# Mutating a nanobody against a PRD domain-containing protein

The target, a PRD domain-containing protein: MRRTVMDDQLALRIQLFREGGQVKPEVADFVAAELAALEAEGHLVTEATAAMLTSHLMMAVGRLLNGEPIEQFLTDDQVAAELADHPEAVVRARAVAARAERELGAALPESEINFLGMHLAVLARHSPPAATS

The starting nanobody: QVQLQESGGGLVQAGGSLRLSCAASRSDFITNEDNWYRQPPGMQRELVATIAPNDFTLYADSVKGRFTISRDRARNTVYLQMNSLKPEDTGVYYCNADMHTPESLMPQQYWGQGTQVTVSS

The two are predicted to dock like this:
């Protein structure tokens, strides 16, 4: 079932973040929907492949909504240089960020979008997005 | 190549304590997130604890108040302090880290080989 296809351990990770009061239910739901979209694009989305992406995205959005955004990382220049080789990941990261802003009012800083892009580049290593239906 | 090695497991009586350690083979990696998982006998591996890049921690309900995850960034070592142990805490404990090198910031996942924890009643 598409709505319930999420890996059990990945779903548990999201549940623990929500039940631990670390992210609001709407953030947890947003992240789950973004993971489902990545899976629909042909990515392998499991605890083994996406645990860190899942935690990072929940944490980044949660920090922002708590008024504690990370505006810069020490590694920003290096991240930008590495992302130059992964334009599809950057496009995906910006799309996720745009949806976060629309759905949650979470305007992620460029540094967070870039780190999201790094995680998405790693996720993509098994296959490119192939939005065939 | 980075490898993770767990240590500190063993046999302990219920109510006792153990401290698990997970050391990376090199100290110059940048850790994004560290996790402890466990696999009870005959069961699926399950998440126990997470420590995020900003040191925020999460715990499975079954271990809250009894287990504490922490890390020493200078040594690239993660700990799991396990207090008030119960027989149901028996299993193989795995550390897991999302890390990258100074040369490449692409996150990579690393797993330890596991350490046995046995809690006798």
């Amino acid at each position: 079932m598409r709505r319930t296809v999420m890996d059990d351990q990945l779903a548990l990770r999201i549940q623990l973040f929500r039940e631990g009061g670390q992210v609001k239910p709407e953030v947890a739901d947003f992240v789950a929907a973004e993971l489902a979209a990545l899976e629909a694009e042909g990515h392998l989305v499991t605890e083994a492949t996406a645990a860190m992406l899942t935690s990072h995205l929940m944490m980044a959005v949660g920090r922002l909504l708590n008024g504690e955004p990370i505006e810069q990382f020490l590694t920003d220049d290096q991240v930008a240089a590495e992302l130059a080789d992964h334009p599809e990941a950057v496009v995906r990261a910006r799309a996720v960020a745009a949806r976060a802003e629309r759905e949650l009012g979470a305007a992620l800083p460029e540094s967070e979008i870039n780190f999201l892009g790094m995680h998405l580049a790693v996720l993509a290593r098994h296959s490119p997005p192939a939005a065939t239906s | 190549q980075v490898q993770l090695q767990e240590s500190g497991g063993g046999l302990v009586q219920a109510g006792g304590s153990l401290r698990l350690s997970c050391a990376a083979s090199r100290s110059d990696f940048i850790t994004n997130e560290d996790n402890w998982y466990r696999q009870p006998p005959g069961m699926q591996r399950e998440l126990v604890a997470t420590i995020a890049p900003n040191d925020f921690t999460l715990y499975a309900d079954s271990v809250k108040g009894r287990f504490t995850i922490s890390r020493d960034r200078a040594r690239n070592t993660v700990y799991l302090q396990m207090n008030s142990l119960k027989p149901e805490d028996t299993g193989v404990y795995y550390c897991n880290a999302d890390m990258h090198t100074p040369e490449s910031l692409m996150p990579q996942q690393y797993w330890g080989q596991g350490t046995q924890v046995t809690v006798s009643s």

The site was mostly helical. The nanobody's CDR1 loop met target R13, M52 and S55, while CDR2 lay against F17, Q22 and M59. CDR3 reached from M52 to a patch around E82, M118 and V122. Residues are numbered sequentially along each chain, not by an antibody scheme, and every mutation was in the nanobody.

Nothing here was measured in a lab: all structures and effects on binding are model predictions.

## N54→D and Q108→E

N54 in CDR2 only grazed target M59, and Q108 in CDR3 had no stable contact. With both made acidic, the design scored below the start and was dropped. It could not be placed reliably on the target, so no contacts explain the decline.

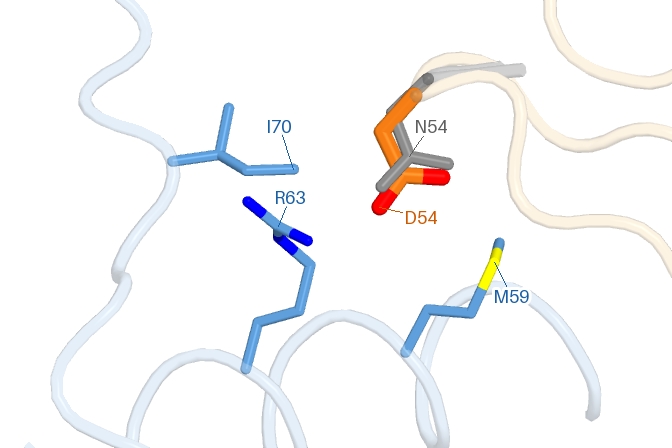
N54→D near target M59, R63 and I70, with the old side chain gray, the new one orange and target residues blue. Dashes in these pictures mark polar contacts in a single prediction; the description keeps to bonds found in a majority of the models.

## N54→D and M106→L

This time N54→D accompanied a change to M106, which rested on target H86, M118, A121 and V122. Computed binding held level, and the starting design stayed.

D54 formed a salt bridge with target R63, and L106 traded V122 for E82. The nanobody's L105 lost a backbone hydrogen bond to E82, perhaps offsetting any gain. Since D54 was tolerated here, the previous trouble probably involved Q108→E.

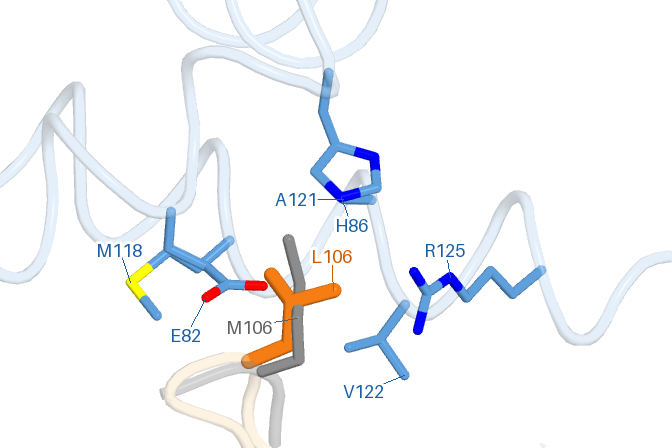
M106→L among target E82, H86, M118 and A121.

## A52→L and F56→R

Both positions are in CDR2, where A52 hardly reached target M59 and F56 leaned on Q22 and M59. Computed binding rose sharply, making this the best design so far.

L52 reached target F17 as well as M59, plausibly filling a hydrophobic gap that alanine had left open. R56 kept the contact with Q22 and added a hydrogen bond to it, which phenylalanine could not offer. Either or both may have driven the gain.

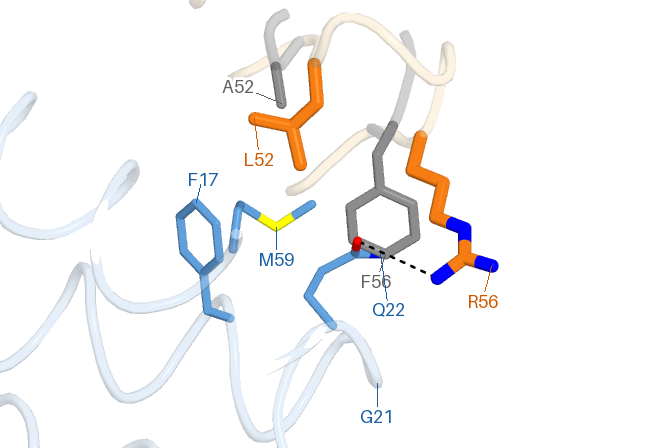
A52→L and F56→R beside target F17, Q22 and M59.

## E33→L and H100→Q

E33 in CDR1 made a salt bridge with target R13, hydrogen-bonded to S55 and touched M52. H100 in CDR3 brushed F115 and M118. The variant was expected to be a weaker binder and was set aside.

L33 still lay against M52 and S55 but could form neither polar bond, a likely cost. Q100 stayed as peripheral as the histidine.

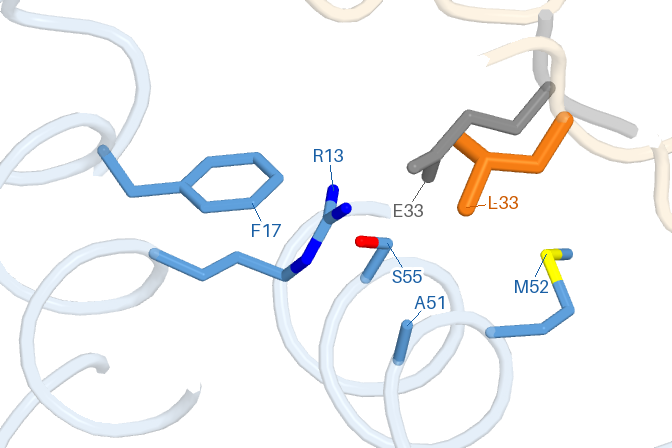
E33→L facing target R13, M52 and S55.

## L52→Y and P107→Y

Tyrosine replaced both L52, which lay on target F17 and M59, and CDR3's P107, which lay on M118, H119 and V122. The result scored far below the best design so far, with no dependable binding pose. The rings may have crowded the interface, and losing proline may have loosened CDR3.

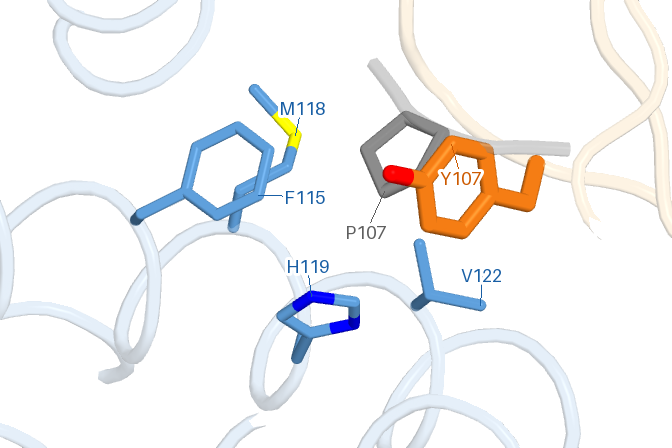
P107→Y near target F115, M118, H119 and V122.

## R56→L and N96→L

R56 touched and hydrogen-bonded to target Q22, while N96 in CDR3 skimmed M52. Computed binding went down, so neither leucine was kept.

L56 still touched Q22 but lost the hydrogen bond, and L96 gained no real grip. Hydrogen bonds appeared elsewhere without rescuing the design. Q22 may prefer a polar partner.

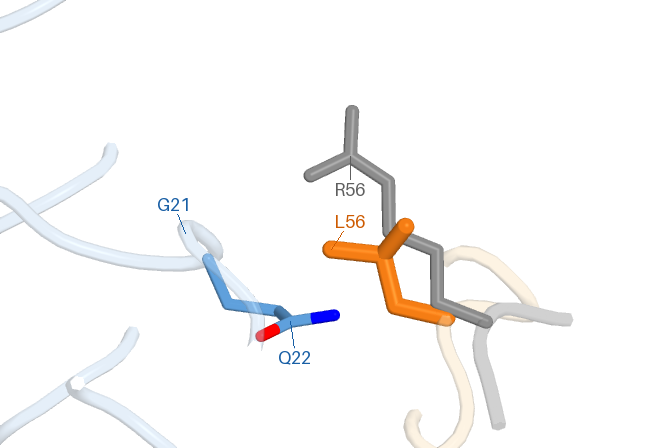
R56→L next to target G21 and Q22.

## N35→D and D98→Y

N35 in CDR1 now had only faint contact with target R13 and M52, and D98 in CDR3 sat against M52. This pair was expected to bind far more weakly and was discarded.

D35 gained a salt bridge with R13, and Y98 covered A51 and M52, while the nanobody's Q109 slipped off M52. These contacts hardly explain so large a drop.

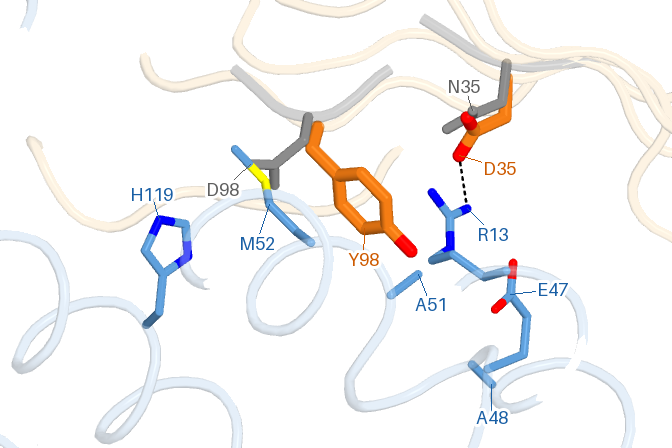
N35→D and D98→Y near target R13, A51 and M52.

## L52→F and L105→I

L52 contacted target F17 and M59, and L105 in CDR3 contacted L74, Q78 and E82. The design scored about even with the best so far, which stayed in place.

F52 added a contact with target S55, while I105 gave up Q78. Position 52 evidently had room for a phenyl ring, so ring bulk there probably did not by itself explain the double-tyrosine result.

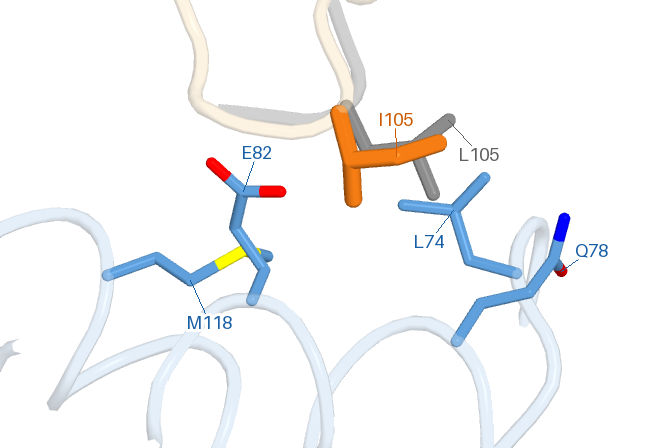
L105→I beside target L74, Q78 and E82.

## L52→F and L58→T

L52→F was next paired with a change to CDR2's L58, which lay across target F17 and Q22. Computed binding fell, and both leucines stayed.

F52 made the same contacts as in the previous design, but the shorter, more polar T58 reached only F17. That makes L58→T the likelier cause.

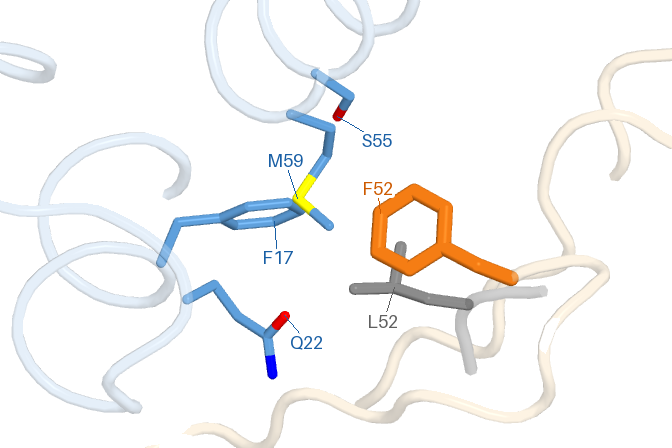
L52→F among target F17, S55 and M59.

## N54→D and M106→L with L52 and R56

This pair returned on a nanobody now carrying L52 and R56. N54 still grazed target M59, and M106 touched E82, M118 and A121. The design was expected to be a stronger binder and became the best so far.

D54 again paired with target R63, and L106 added H86. The nanobody's Q109 also regained a hydrogen bond to the backbone of target A48. The same mutations had been neutral earlier, so their value apparently depended on the rest of CDR2. Perhaps D54 eased the repulsion between the nanobody's R56 and target R63, which now lay close together.

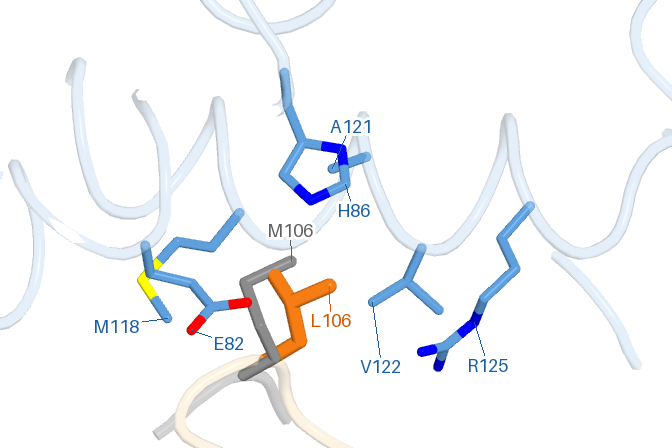
M106→L against target E82, H86, M118 and A121.

## D98→A and L105→V

D98 rested on target M52, and L105 on Q78 and E82. With both shortened, the design scored below the best so far and went no further.

A98 kept M52, and V105 actually touched more of the target, adding V79 and M118. The contacts offer no clear reason for the loss.

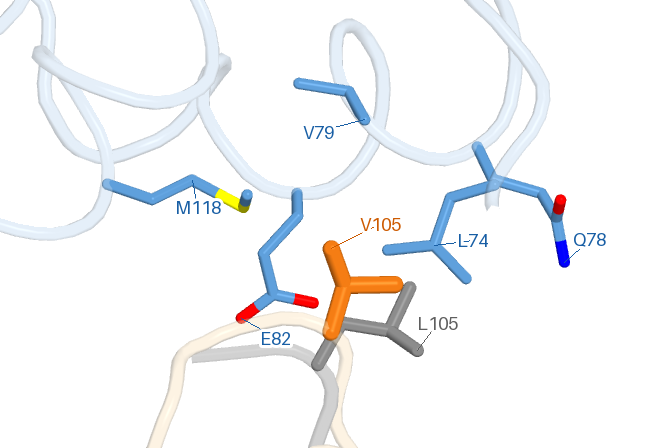
L105→V near target Q78, V79, E82 and M118.

## D55→G and D98→A

D98, on target M52, again became alanine, now alongside a change to CDR2's D55, which had no lasting target contact. Computed binding was essentially unchanged, and neither mutation was adopted.

A98 still touched M52, and G55 stayed clear of the target. Neither charge seemed essential, which points to L105→V as the previous design's problem.

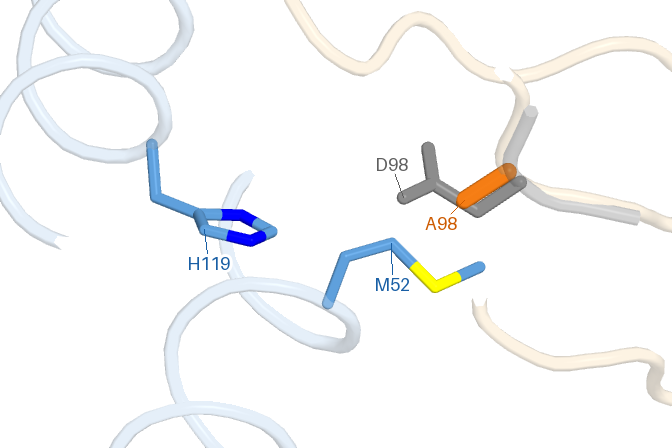
D98→A beside target M52 and H119.

## I30→V and E33→N

In CDR1, I30 lay on target F73 and L74, while E33 bonded to R13 and S55 and touched M52. Computed binding dropped steeply, so the original residues stayed.

V30 lost L74, and N33 kept only M52. Other nanobody residues picked up hydrogen bonds to R13, apparently a poor substitute for the salt bridge. Both E33 replacements removed its charge and scored lower, though neither was tested alone.

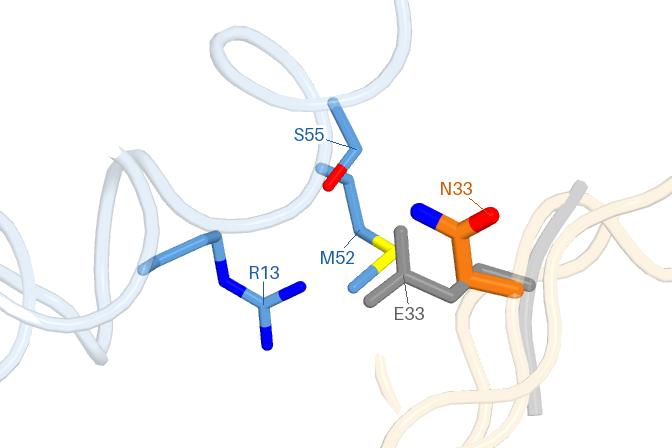
E33→N near target R13, M52 and S55.

## D54→E and L105→Y

D54 held the salt bridge to target R63, and L105 contacted Q78 and E82. The variant was expected to be a weaker binder and was not kept.

E54 lost R63 and sat near the like-charged target E71, suggesting that length mattered as well as charge. Y105 retained leucine's contacts and added a backbone hydrogen bond to E82, so position 54 looks the likelier source of the decline.

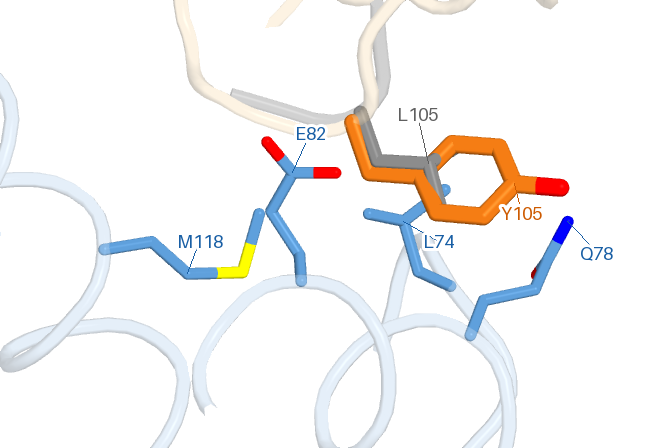
L105→Y beside target L74, Q78 and E82.

## L58→R and L106→V

L58 covered target F17 and Q22, and L106 nestled among E82, H86, M118 and A121. The design scored far below the best so far, and its placement on the target was uncertain. A charge beside F17 or a shorter side chain at 106 could each have spoiled the fit.

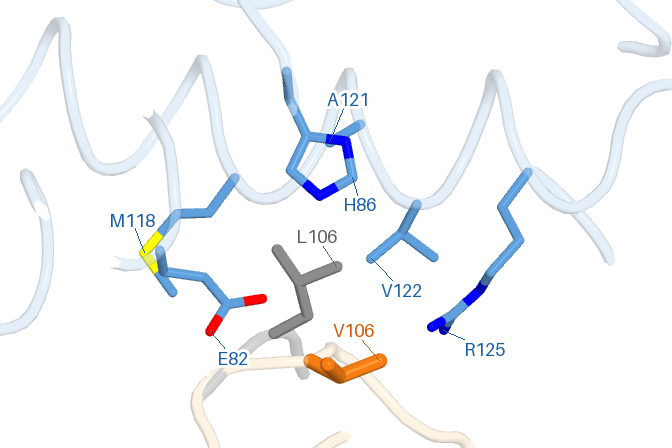
L106→V laid onto the earlier design's pose, near target E82, H86, M118 and A121.

## D54→I and L106→K

Isoleucine replaced D54, the partner of target R63, and lysine replaced L106, which sat by E82, H86, M118 and A121. Computed binding plunged, and no trustworthy pose emerged.

Isoleucine cannot form the salt bridge. Lysine may also have been ill suited to the nonpolar M118 and A121, despite the acidic E82 nearby.

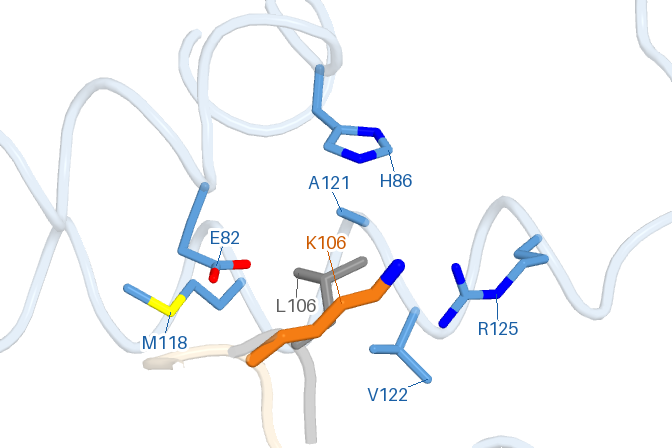
L106→K among target E82, H86, M118 and A121.

## T50→H and P107→L

T50 in CDR2 just reached target R13, and P107 pressed against M118 and V122. This design was expected to be a much weaker binder, and its pose was unresolved.

Both designs that replaced P107 ended this way, hinting that proline's rigid ring shaped CDR3. Each carried a second mutation, however, and H50 might have crowded R13.

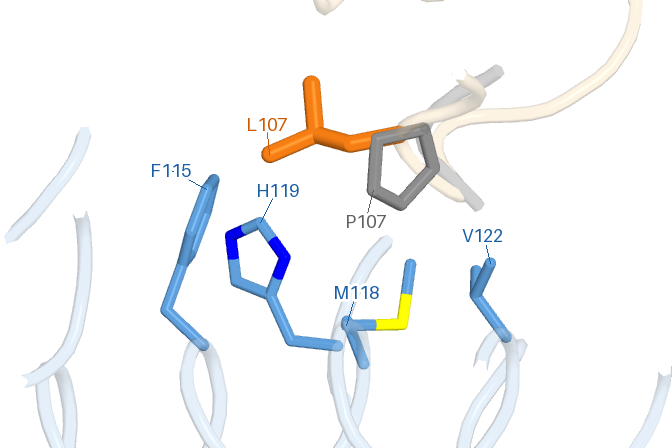
P107→L near target M118, H119 and V122.

## H100→R and L105→V

H100 now lay against target L74 and F115, and L105 against Q78 and E82. The pair scored far below the best design so far and was dropped.

R100 lost F115 and only skimmed F73 and L74, while V105 kept leucine's contacts. The nanobody's I30 also left F73, and its L106 left H86. A long, charged side chain may have unsettled this hydrophobic patch, though valine had also appeared in an earlier decline.

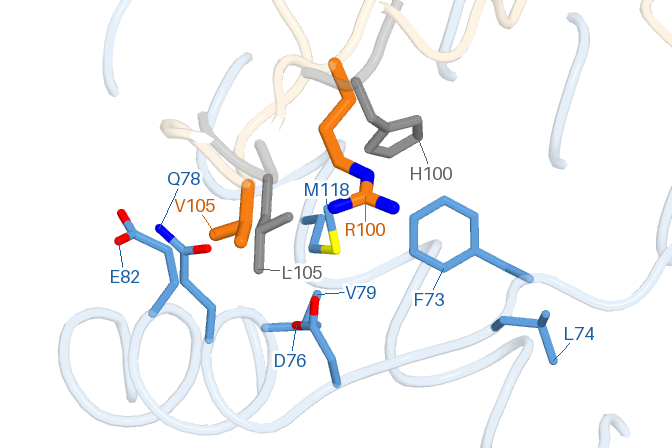
H100→R and L105→V near target F73, L74, Q78 and E82.

## What this target wants from a binder

The best design overall carried A52→L, N54→D, F56→R and M106→L: QVQLQESGGGLVQAGGSLRLSCAASRSDFITNEDNWYRQPPGMQRELVATILPDDRTLYADSVKGRFTISRDRARNTVYLQMNSLKPEDTGVYYCNADMHTPESLLPQQYWGQGTQVTVSS

It was expected to be a far stronger binder than the start, and its interface was modelled with confidence.

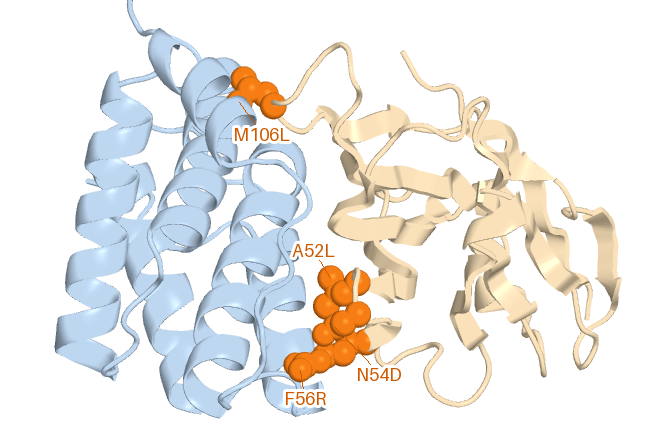
The final complex, with the target pale blue, the nanobody pale orange and side chains that differ from the start as orange spheres.

The predictions favor well-placed polar anchors, though mutations always came in pairs, so single-position preferences are inferences. The nanobody's E33 engaged target R13 and S55, with framework Y37 hydrogen-bonding to R13 and E47. A short acid at 54 suited target R63. R56 lay along Q22 and M59 and, in the final model, formed a salt bridge with target E68.

Around those anchors, the predictions favor medium-sized hydrophobic side chains. The nanobody's L52 and L58 covered target F17, with phenylalanine apparently tolerated at 52, and I30 covered F73 and L74. In CDR3, H100 met L74 and F115, L105 met Q78 and E82, and L106 and P107 shared M118.

The predictions argue against removing the acid at 33 or 54, lengthening it at 54, or replacing P107. They also disfavor shortening L58, L105 or L106 and putting a positive charge at 58, 100 or 106. Extra contacts alone were a poor guide, since several designs gained them while computed binding went down.